Researcher: What is the target, and where does the binder sit?

Modeller: It is BglJ, a transcriptional activator protein from Enterobacterales, or possibly one domain of it. The binder is a nanobody, placed on a mostly helical site that combines the start of the target chain with its final stretch. All structures and binding changes here are computed predictions, not observations.

Researcher: These are the sequences, each numbered sequentially rather than by an antibody scheme.

Target: MTNTERKVLSHLFAGLSMADIAALYHRSIKTISAHKCNSMRKLGVDNDADLFLRLRRDVALADNAFTD

Starting design: QVQLVESGGGSVQAGGSLRLSCAASGRTSDLSLEAWFRQAPGKERENVAVITVIIGPAYYAESVKGRFTISRDNAKNTVYLQMNSLKPEDTAVYYCAARDYSSGSFNGPWGVSYWGQGTQVTVSS

A model of the two together, with the target as the first chain:
């Protein structure tokens, strides 16, 4: 996964829209969508719900390392 | 399948700083979490910091918050632990650890898929 793909996913996880991310990077929404789709393919997820579930579970596992 | 190699340990006076490195090699594309653990003589191994590999959030044990920083260089597949304001109580063998998505379970506390061999950190007063 490229650094750009990771940053796109990080912004999506933080709640930015595709349009917000496109404006932030001075890129088209189509370019940002390509980064998202490539990241999903590399992660083996087929839809947004499974993508965000995985990201939330990673964060929850990391956070719970110190609260349980 | 994945090998973790720590470096950067050593001896330092209290109040000093050290930076630990952990280079990952092999099939690293499926790593989900990376962490630092430590074990002092006569004590159980404890987690001190963890980072999410994909999106970057990091978490810390209360005993090291504000003094230690975990970070990752994705291009080098290397995770770092910057240790500042070191105390004699920080003396331990420090271990790099990683969790692999292919390990198959998100039940319970996160499990470690791979361990490094450890690097000694000694803080003298």
């Amino acid at each position: 996964m490229t650094n750009t793909e990771r940053k796109v996913l990080s912004h999506l996880f933080a709640g930015l829209s595709m349009a917000d991310i496109a404006a932030l990077y001075h890129r088209s929404i189509k370019t940002i969508s390509a980064h998202k789709c490539n990241s999903m393919r590399k992660l083996g997820v087929d839809n947004d719900a499974d993508l965000f579930l995985r990201l939330r579970r990673d964060v929850a596992l990391a956070d719970n390392a110190f609260t349980d | 399948q994945v090998q973790l190699v720590e470096s950067g340990g050593g001896s330092v006076q209290a109040g000093g700083s050290l930076r630990l490195s952990c280079a990952a090699s092999g099939r690293t594309s499926d790593l989900s979490l990376e962490a630092w653990f430590r074990q002092a003589p006569g004590k159980e191994r404890e987690n001190v910091a963890v980072i999410t590999v994909i999106i970057g959030p990091a978490y810390y044990a209360e005993s090291v918050k504000g003094r230690f920083t975990i970070s990752r260089d994705n291009a080098k597949n290397t995770v770092y632990l910057q240790m500042n304001s070191l105390k004699p109580e920080d003396t331990a063998v420090y271990y790099c650890a990683a969790r692999d998505y292919s390990s198959g379970s998100f039940n319970g506390p996160w499990g470690v898929s791979y361990w490094g061999q450890g690097t000694q950190v000694t803080v003298s007063s």

The first trial changes the binder's CDR2 loop with I54Q and Y59E. What happens?

Modeller: It ranks far lower, with no reliable pose. Originally, I54 lies against target L43 and L55, and Y59 against target A62, D63 and F66. Polar replacements probably suit these largely nonpolar patches poorly, though their effects cannot be separated. The starting design remains the working design.

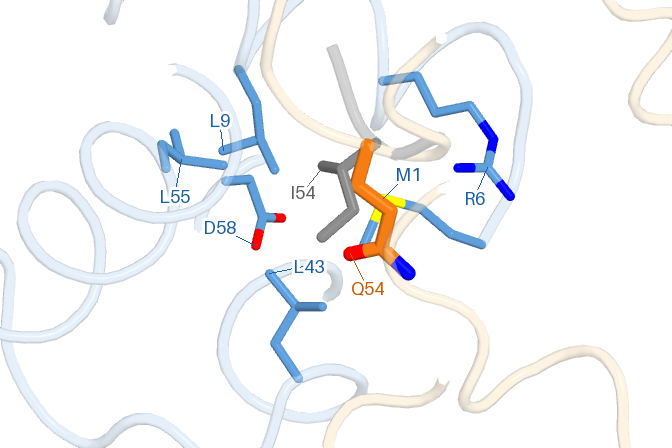
I54Q laid onto the earlier pose near target L43 and L55, with the old side chain gray, the new one orange and target residues blue. Here and below, any dashes link polar atoms that lie close in one sampled model; the description keeps to bonds found in a majority of the models.

Researcher: What about I55D, also in CDR2?

Modeller: That is expected to hurt badly, and the binder's placement becomes uncertain. I55 nestles among target L9, S10, F13 and L55. Burying a charged aspartate in such oily surroundings is probably costly.

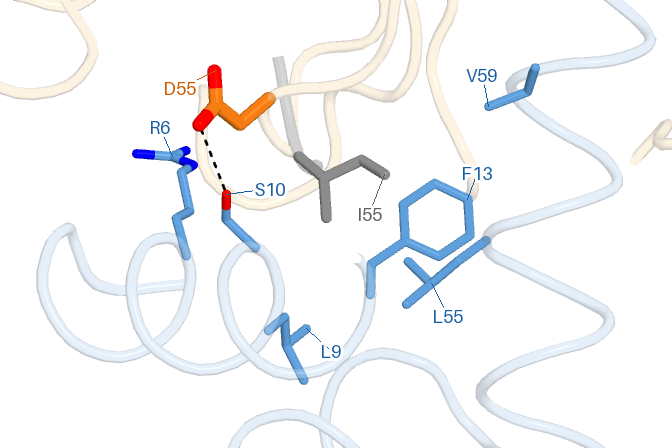
I55D with target L9, S10, F13 and L55.

Researcher: And I55V with S32Y in CDR1?

Modeller: The modelled interaction gets much weaker, without a dependable pose. Valine offers the same patch one carbon fewer, while tyrosine adds bulk where S32 only grazes target D58. Either could be responsible.

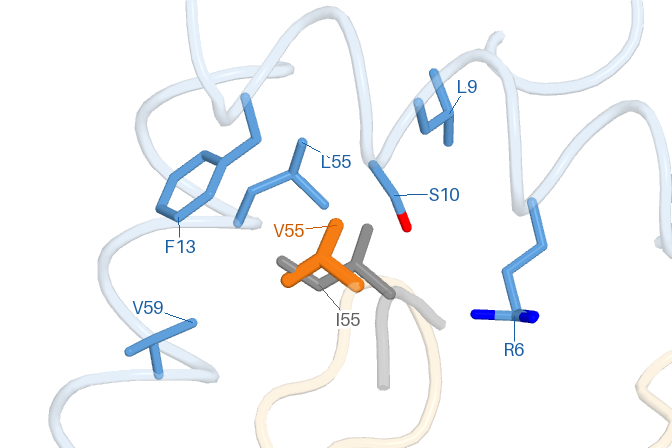
I55V with target L9, F13 and L55.

Researcher: How does R99V in CDR3 fare?

Modeller: It ranks higher and joins the working design. R99 only brushes target L61, and valine makes no lasting contact, so the benefit looks indirect. Binder S32 gains a hydrogen bond to target D58, S103 gains a backbone hydrogen bond to target R57, and F106 moves from target L61 to A65, while L33 leaves target D58. Removing a long, charged side chain may let the loops settle differently.

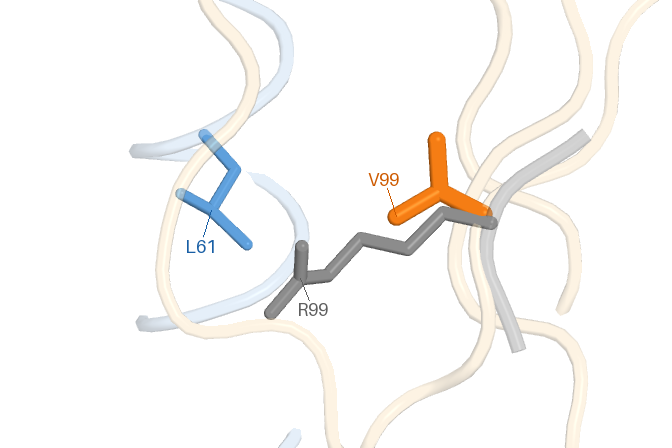
R99V beside target L61.

Researcher: With that carried forward, what does S32I do?

Modeller: It is expected to hurt. S32 hydrogen-bonds to target R54 and D58, whereas isoleucine merely rests against D58. The missing hydroxyl is a likely cause, although binder T52 also loses contact with target D58.

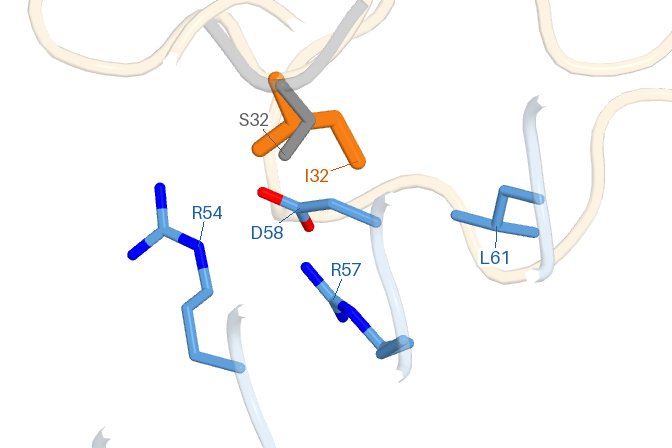
S32I near target R54 and D58.

Researcher: And T52I in CDR2?

Modeller: The ranking is about level, so T52 stays. Isoleucine keeps threonine's contacts with target D58 and V59 and adds A62. However, binder V50, I55 and Y59 each lose a contact, which may cancel the gain.

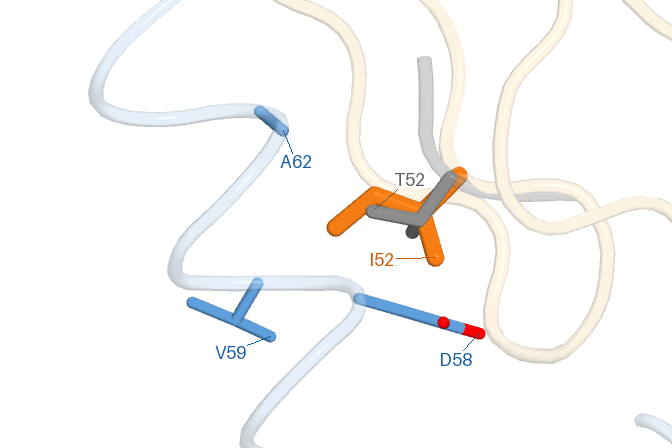
T52I with target D58, V59 and A62.

Researcher: What comes of S32T with S103W in CDR3?

Modeller: The pair ranks worse. Threonine keeps the hydrogen bond to target D58 but loses the one to R54. Tryptophan hardly reaches target R57, losing the backbone bond that S103 makes. Both losses plausibly contribute.

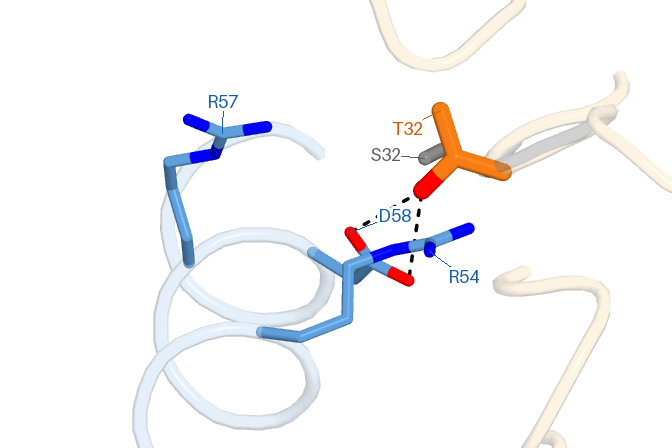
S32T near target R54, R57 and D58.

Researcher: Suppose S32Y comes with Y59K?

Modeller: The modelled interaction becomes far weaker. Lysine keeps Y59's partners and adds a salt bridge to target D63. But Y32 trades serine's hydrogen bonds for packing against target D58 and L61, and binder Y101 and S103 lose their backbone bonds to target R57. Both trials containing S32Y fare very poorly, which casts suspicion on it without isolating it.

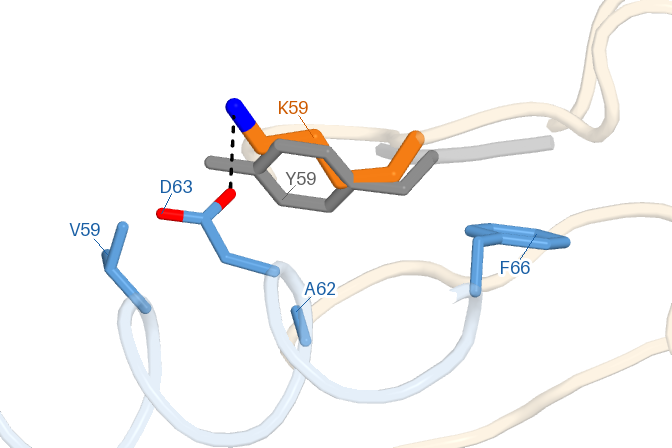
Y59K with target A62, D63 and F66.

Researcher: How about D30S in CDR1 with Y101P in CDR3?

Modeller: This ranks lower. Binder position 30 only skims target R54 either way. Y101 lies against target R54 and makes a backbone hydrogen bond to R57, while proline simply leans on R57. Binder S103 loses its bond there too. Proline lacks a backbone NH and restricts the loop's shape, which could explain this.

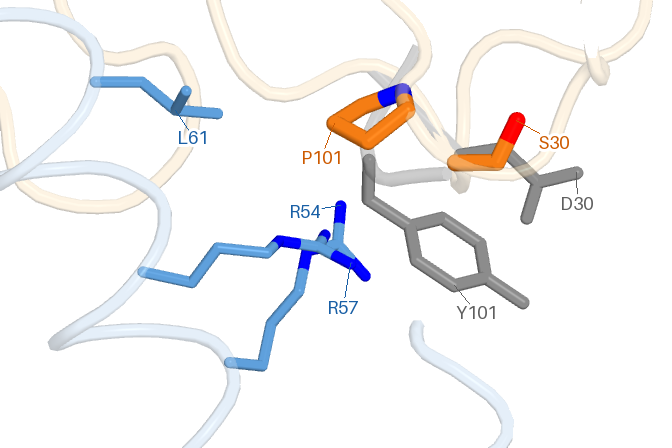
Y101P and D30S near target R54 and R57, with the old binder laid onto the new pose.

Researcher: What do I54W and S103Y do together?

Modeller: They are expected to hurt. In the working design, I54 contacts target M1, L43, R54 and L55, and tryptophan keeps only the first two. Y103 preserves the backbone bond to target R57. A poor fit for the large ring seems plausible, though binder N74 also loses its hydrogen bond to target N3.

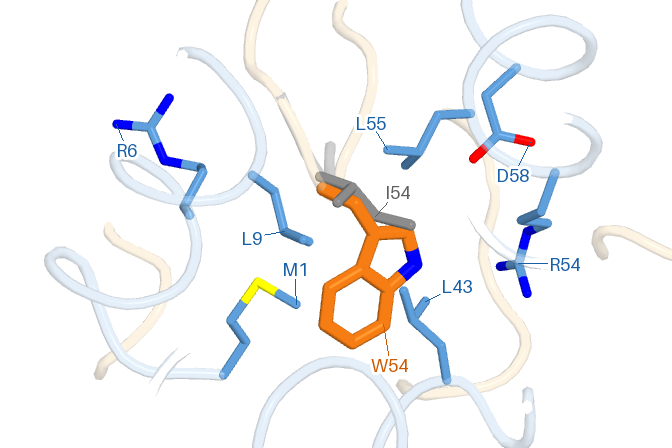
I54W with target M1, L43, R54 and L55.

Researcher: And V53I with Y59D, both in CDR2?

Modeller: The modelled interaction gets weaker. Binder position 53 loses its backbone hydrogen bond to target R6. Of Y59's three partners, aspartate retains only target F66, perhaps because it is short and carries the same charge as target D63.

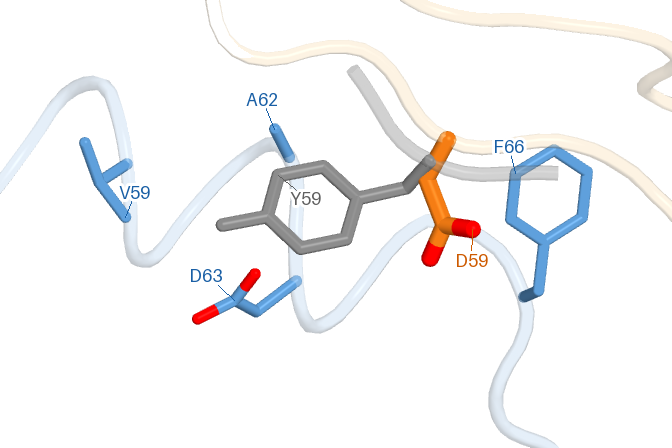
Y59D near target A62, D63 and F66.

Researcher: What if Y101P is paired with P109G, also in CDR3?

Modeller: It ranks worse. Binder position 109 has no stable target contact before or after. Positions 101 and 103 again lose their backbone bonds to target R57, and binder F106 leaves target A65. The repeated pattern points toward the new proline, although it never appears alone.

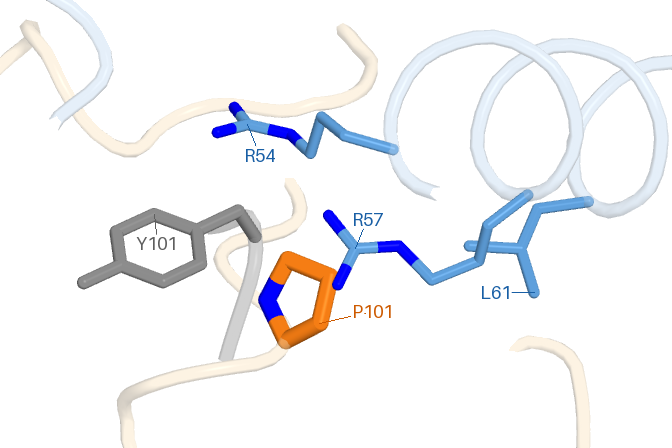
Y101P near target R54 and R57.

Researcher: And Y101N by itself?

Modeller: The ranking is essentially unchanged, so the working design stands. Asparagine keeps both the packing against target R54 and the backbone bond to R57. The aromatic ring appears dispensable.

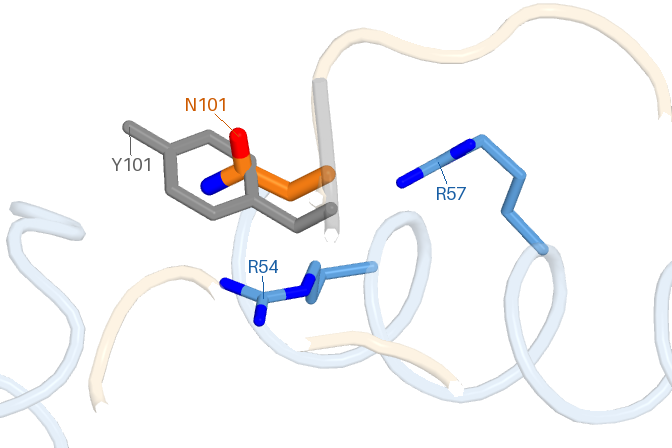
Y101N with target R54 and R57.

Researcher: How does Y101K do alongside N107K in CDR3?

Modeller: The modelled interaction gets stronger, and both changes enter the working design. K101 keeps tyrosine's contacts, despite bringing a positive charge near target R54. N107 has no lasting contact, but lysine reaches the backbone of target N64 and T67 and hydrogen-bonds there. Those new bonds are a plausible explanation, though no trial separates the changes.

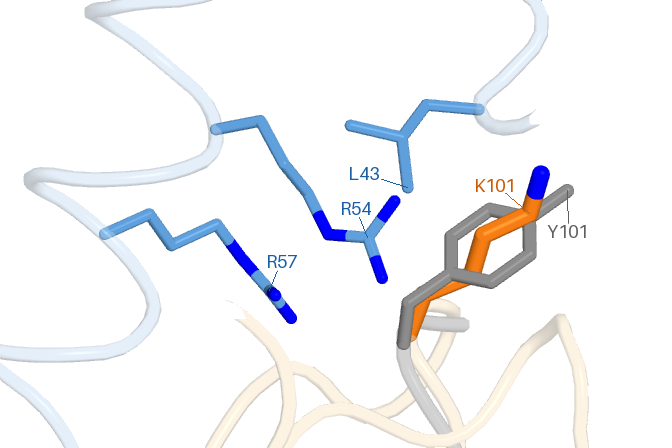
Y101K with target R54 and R57.

Researcher: From there, what about L33H in CDR1 and G56D in CDR2?

Modeller: They rank far lower. Histidine keeps leucine's contacts with target L61 and A62 and adds a hydrogen bond to the D58 backbone. Where glycine has no steady partner, aspartate forms a salt bridge with target R6 and hydrogen bonds to S10. Binder S32 loses its bond to target D58, but the contacts do not explain so large a drop. Burying polar groups or losing glycine's flexibility might be costly.

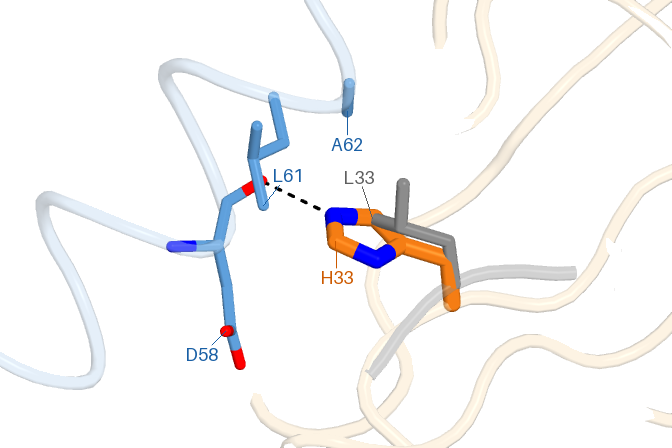
L33H with target D58, L61 and A62.

Researcher: And I55L with P57L, both in CDR2?

Modeller: The pair ranks about the same and is not kept. Leucine at binder position 55 holds target S10, F13 and L55 but lets go of L9 and V59. Binder position 57 stays at the fringe of target V59. The patch seems to tolerate a hydrophobic side chain of similar size.

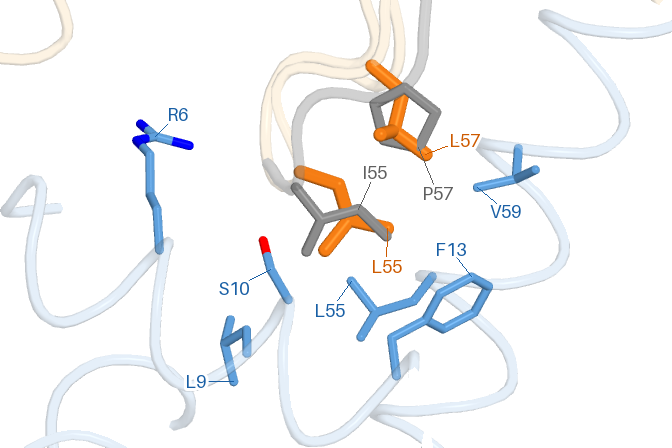
I55L and P57L near target S10, F13, L55 and V59.

Researcher: What is the result of I55R with Y59F?

Modeller: It is expected to hurt greatly, and no trustworthy pose emerges. Phenylalanine removes only a hydroxyl from the ring lying on target A62, D63 and F66. Arginine brings length and charge to the nonpolar patch around target L9 and F13, making it the likelier cause, given the I55D result.

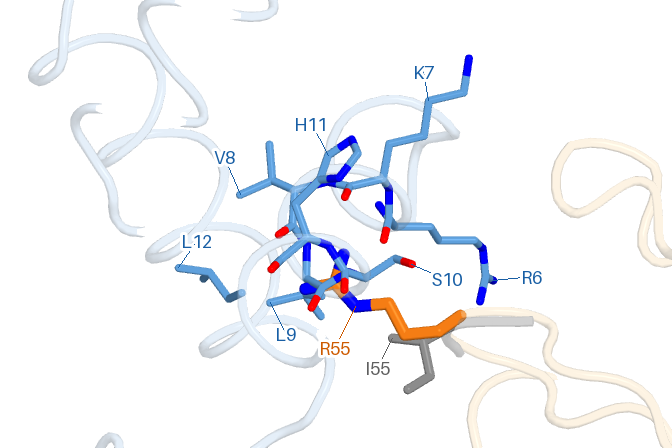
I55R laid onto the earlier pose near target R6, L9 and S10.

Researcher: And Y59D with S103R?

Modeller: This ranks far worse, with the pose unresolved. Y59's packing and S103's backbone bond to target R57 are both at stake. Aspartate near target D63 and arginine near target R57 could each meet repulsion, but that is inference.

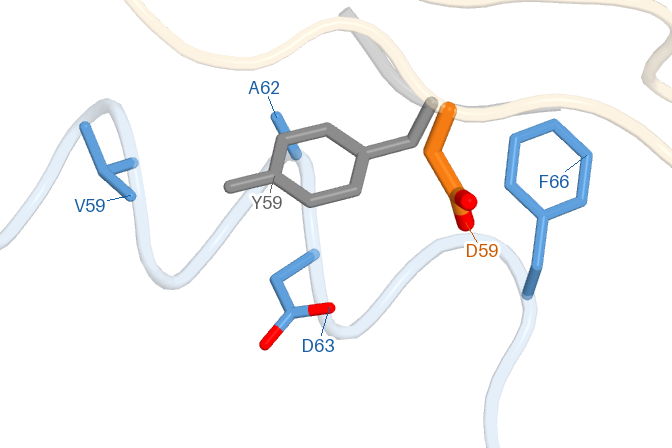
Y59D laid onto the earlier pose near target A62, D63 and F66.

Researcher: Which design is best overall?

Modeller: The one carrying R99V, Y101K and N107K. It ranks far higher than the start, with moderate confidence in its predicted interface.

Final design: QVQLVESGGGSVQAGGSLRLSCAASGRTSDLSLEAWFRQAPGKERENVAVITVIIGPAYYAESVKGRFTISRDNAKNTVYLQMNSLKPEDTAVYYCAAVDKSSGSFKGPWGVSYWGQGTQVTVSS

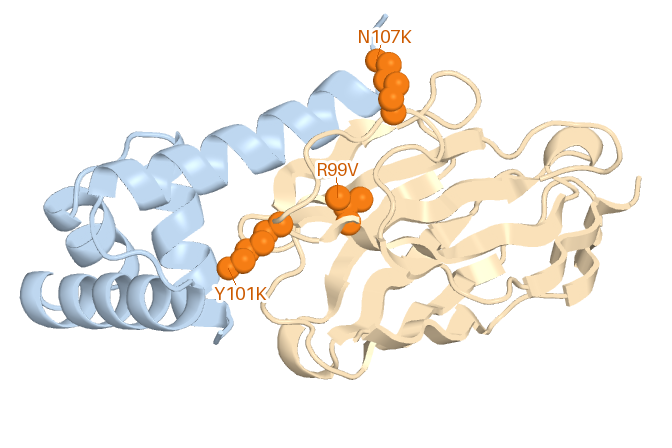
The final complex, with the target pale blue, the binder pale orange and side chains that differ from the start as orange spheres.

Researcher: So what does this target want from a binder?

Modeller: The predictions favor a hydrophobic CDR2 core, with isoleucine at 54 against target L43 and L55, and isoleucine or perhaps leucine at 55 against target F13 and its neighbours. Binder Y59 and V50, with framework N47 and A61, cover target F66.

Around that core, they favor a small hydrogen-bonding serine at binder position 32 facing target R54 and D58, and backbone bonds from positions 101 and 103 to target R57. Position 101 accepts varied side chains. Valine is preferred to arginine at 99, and lysine at 107 can reach the target's tail.

They argue against charge at binder position 55 and, less directly, against bulk at 32, proline at 101 and an acidic residue at 59. Extra salt bridges alone do not ensure stronger predicted binding.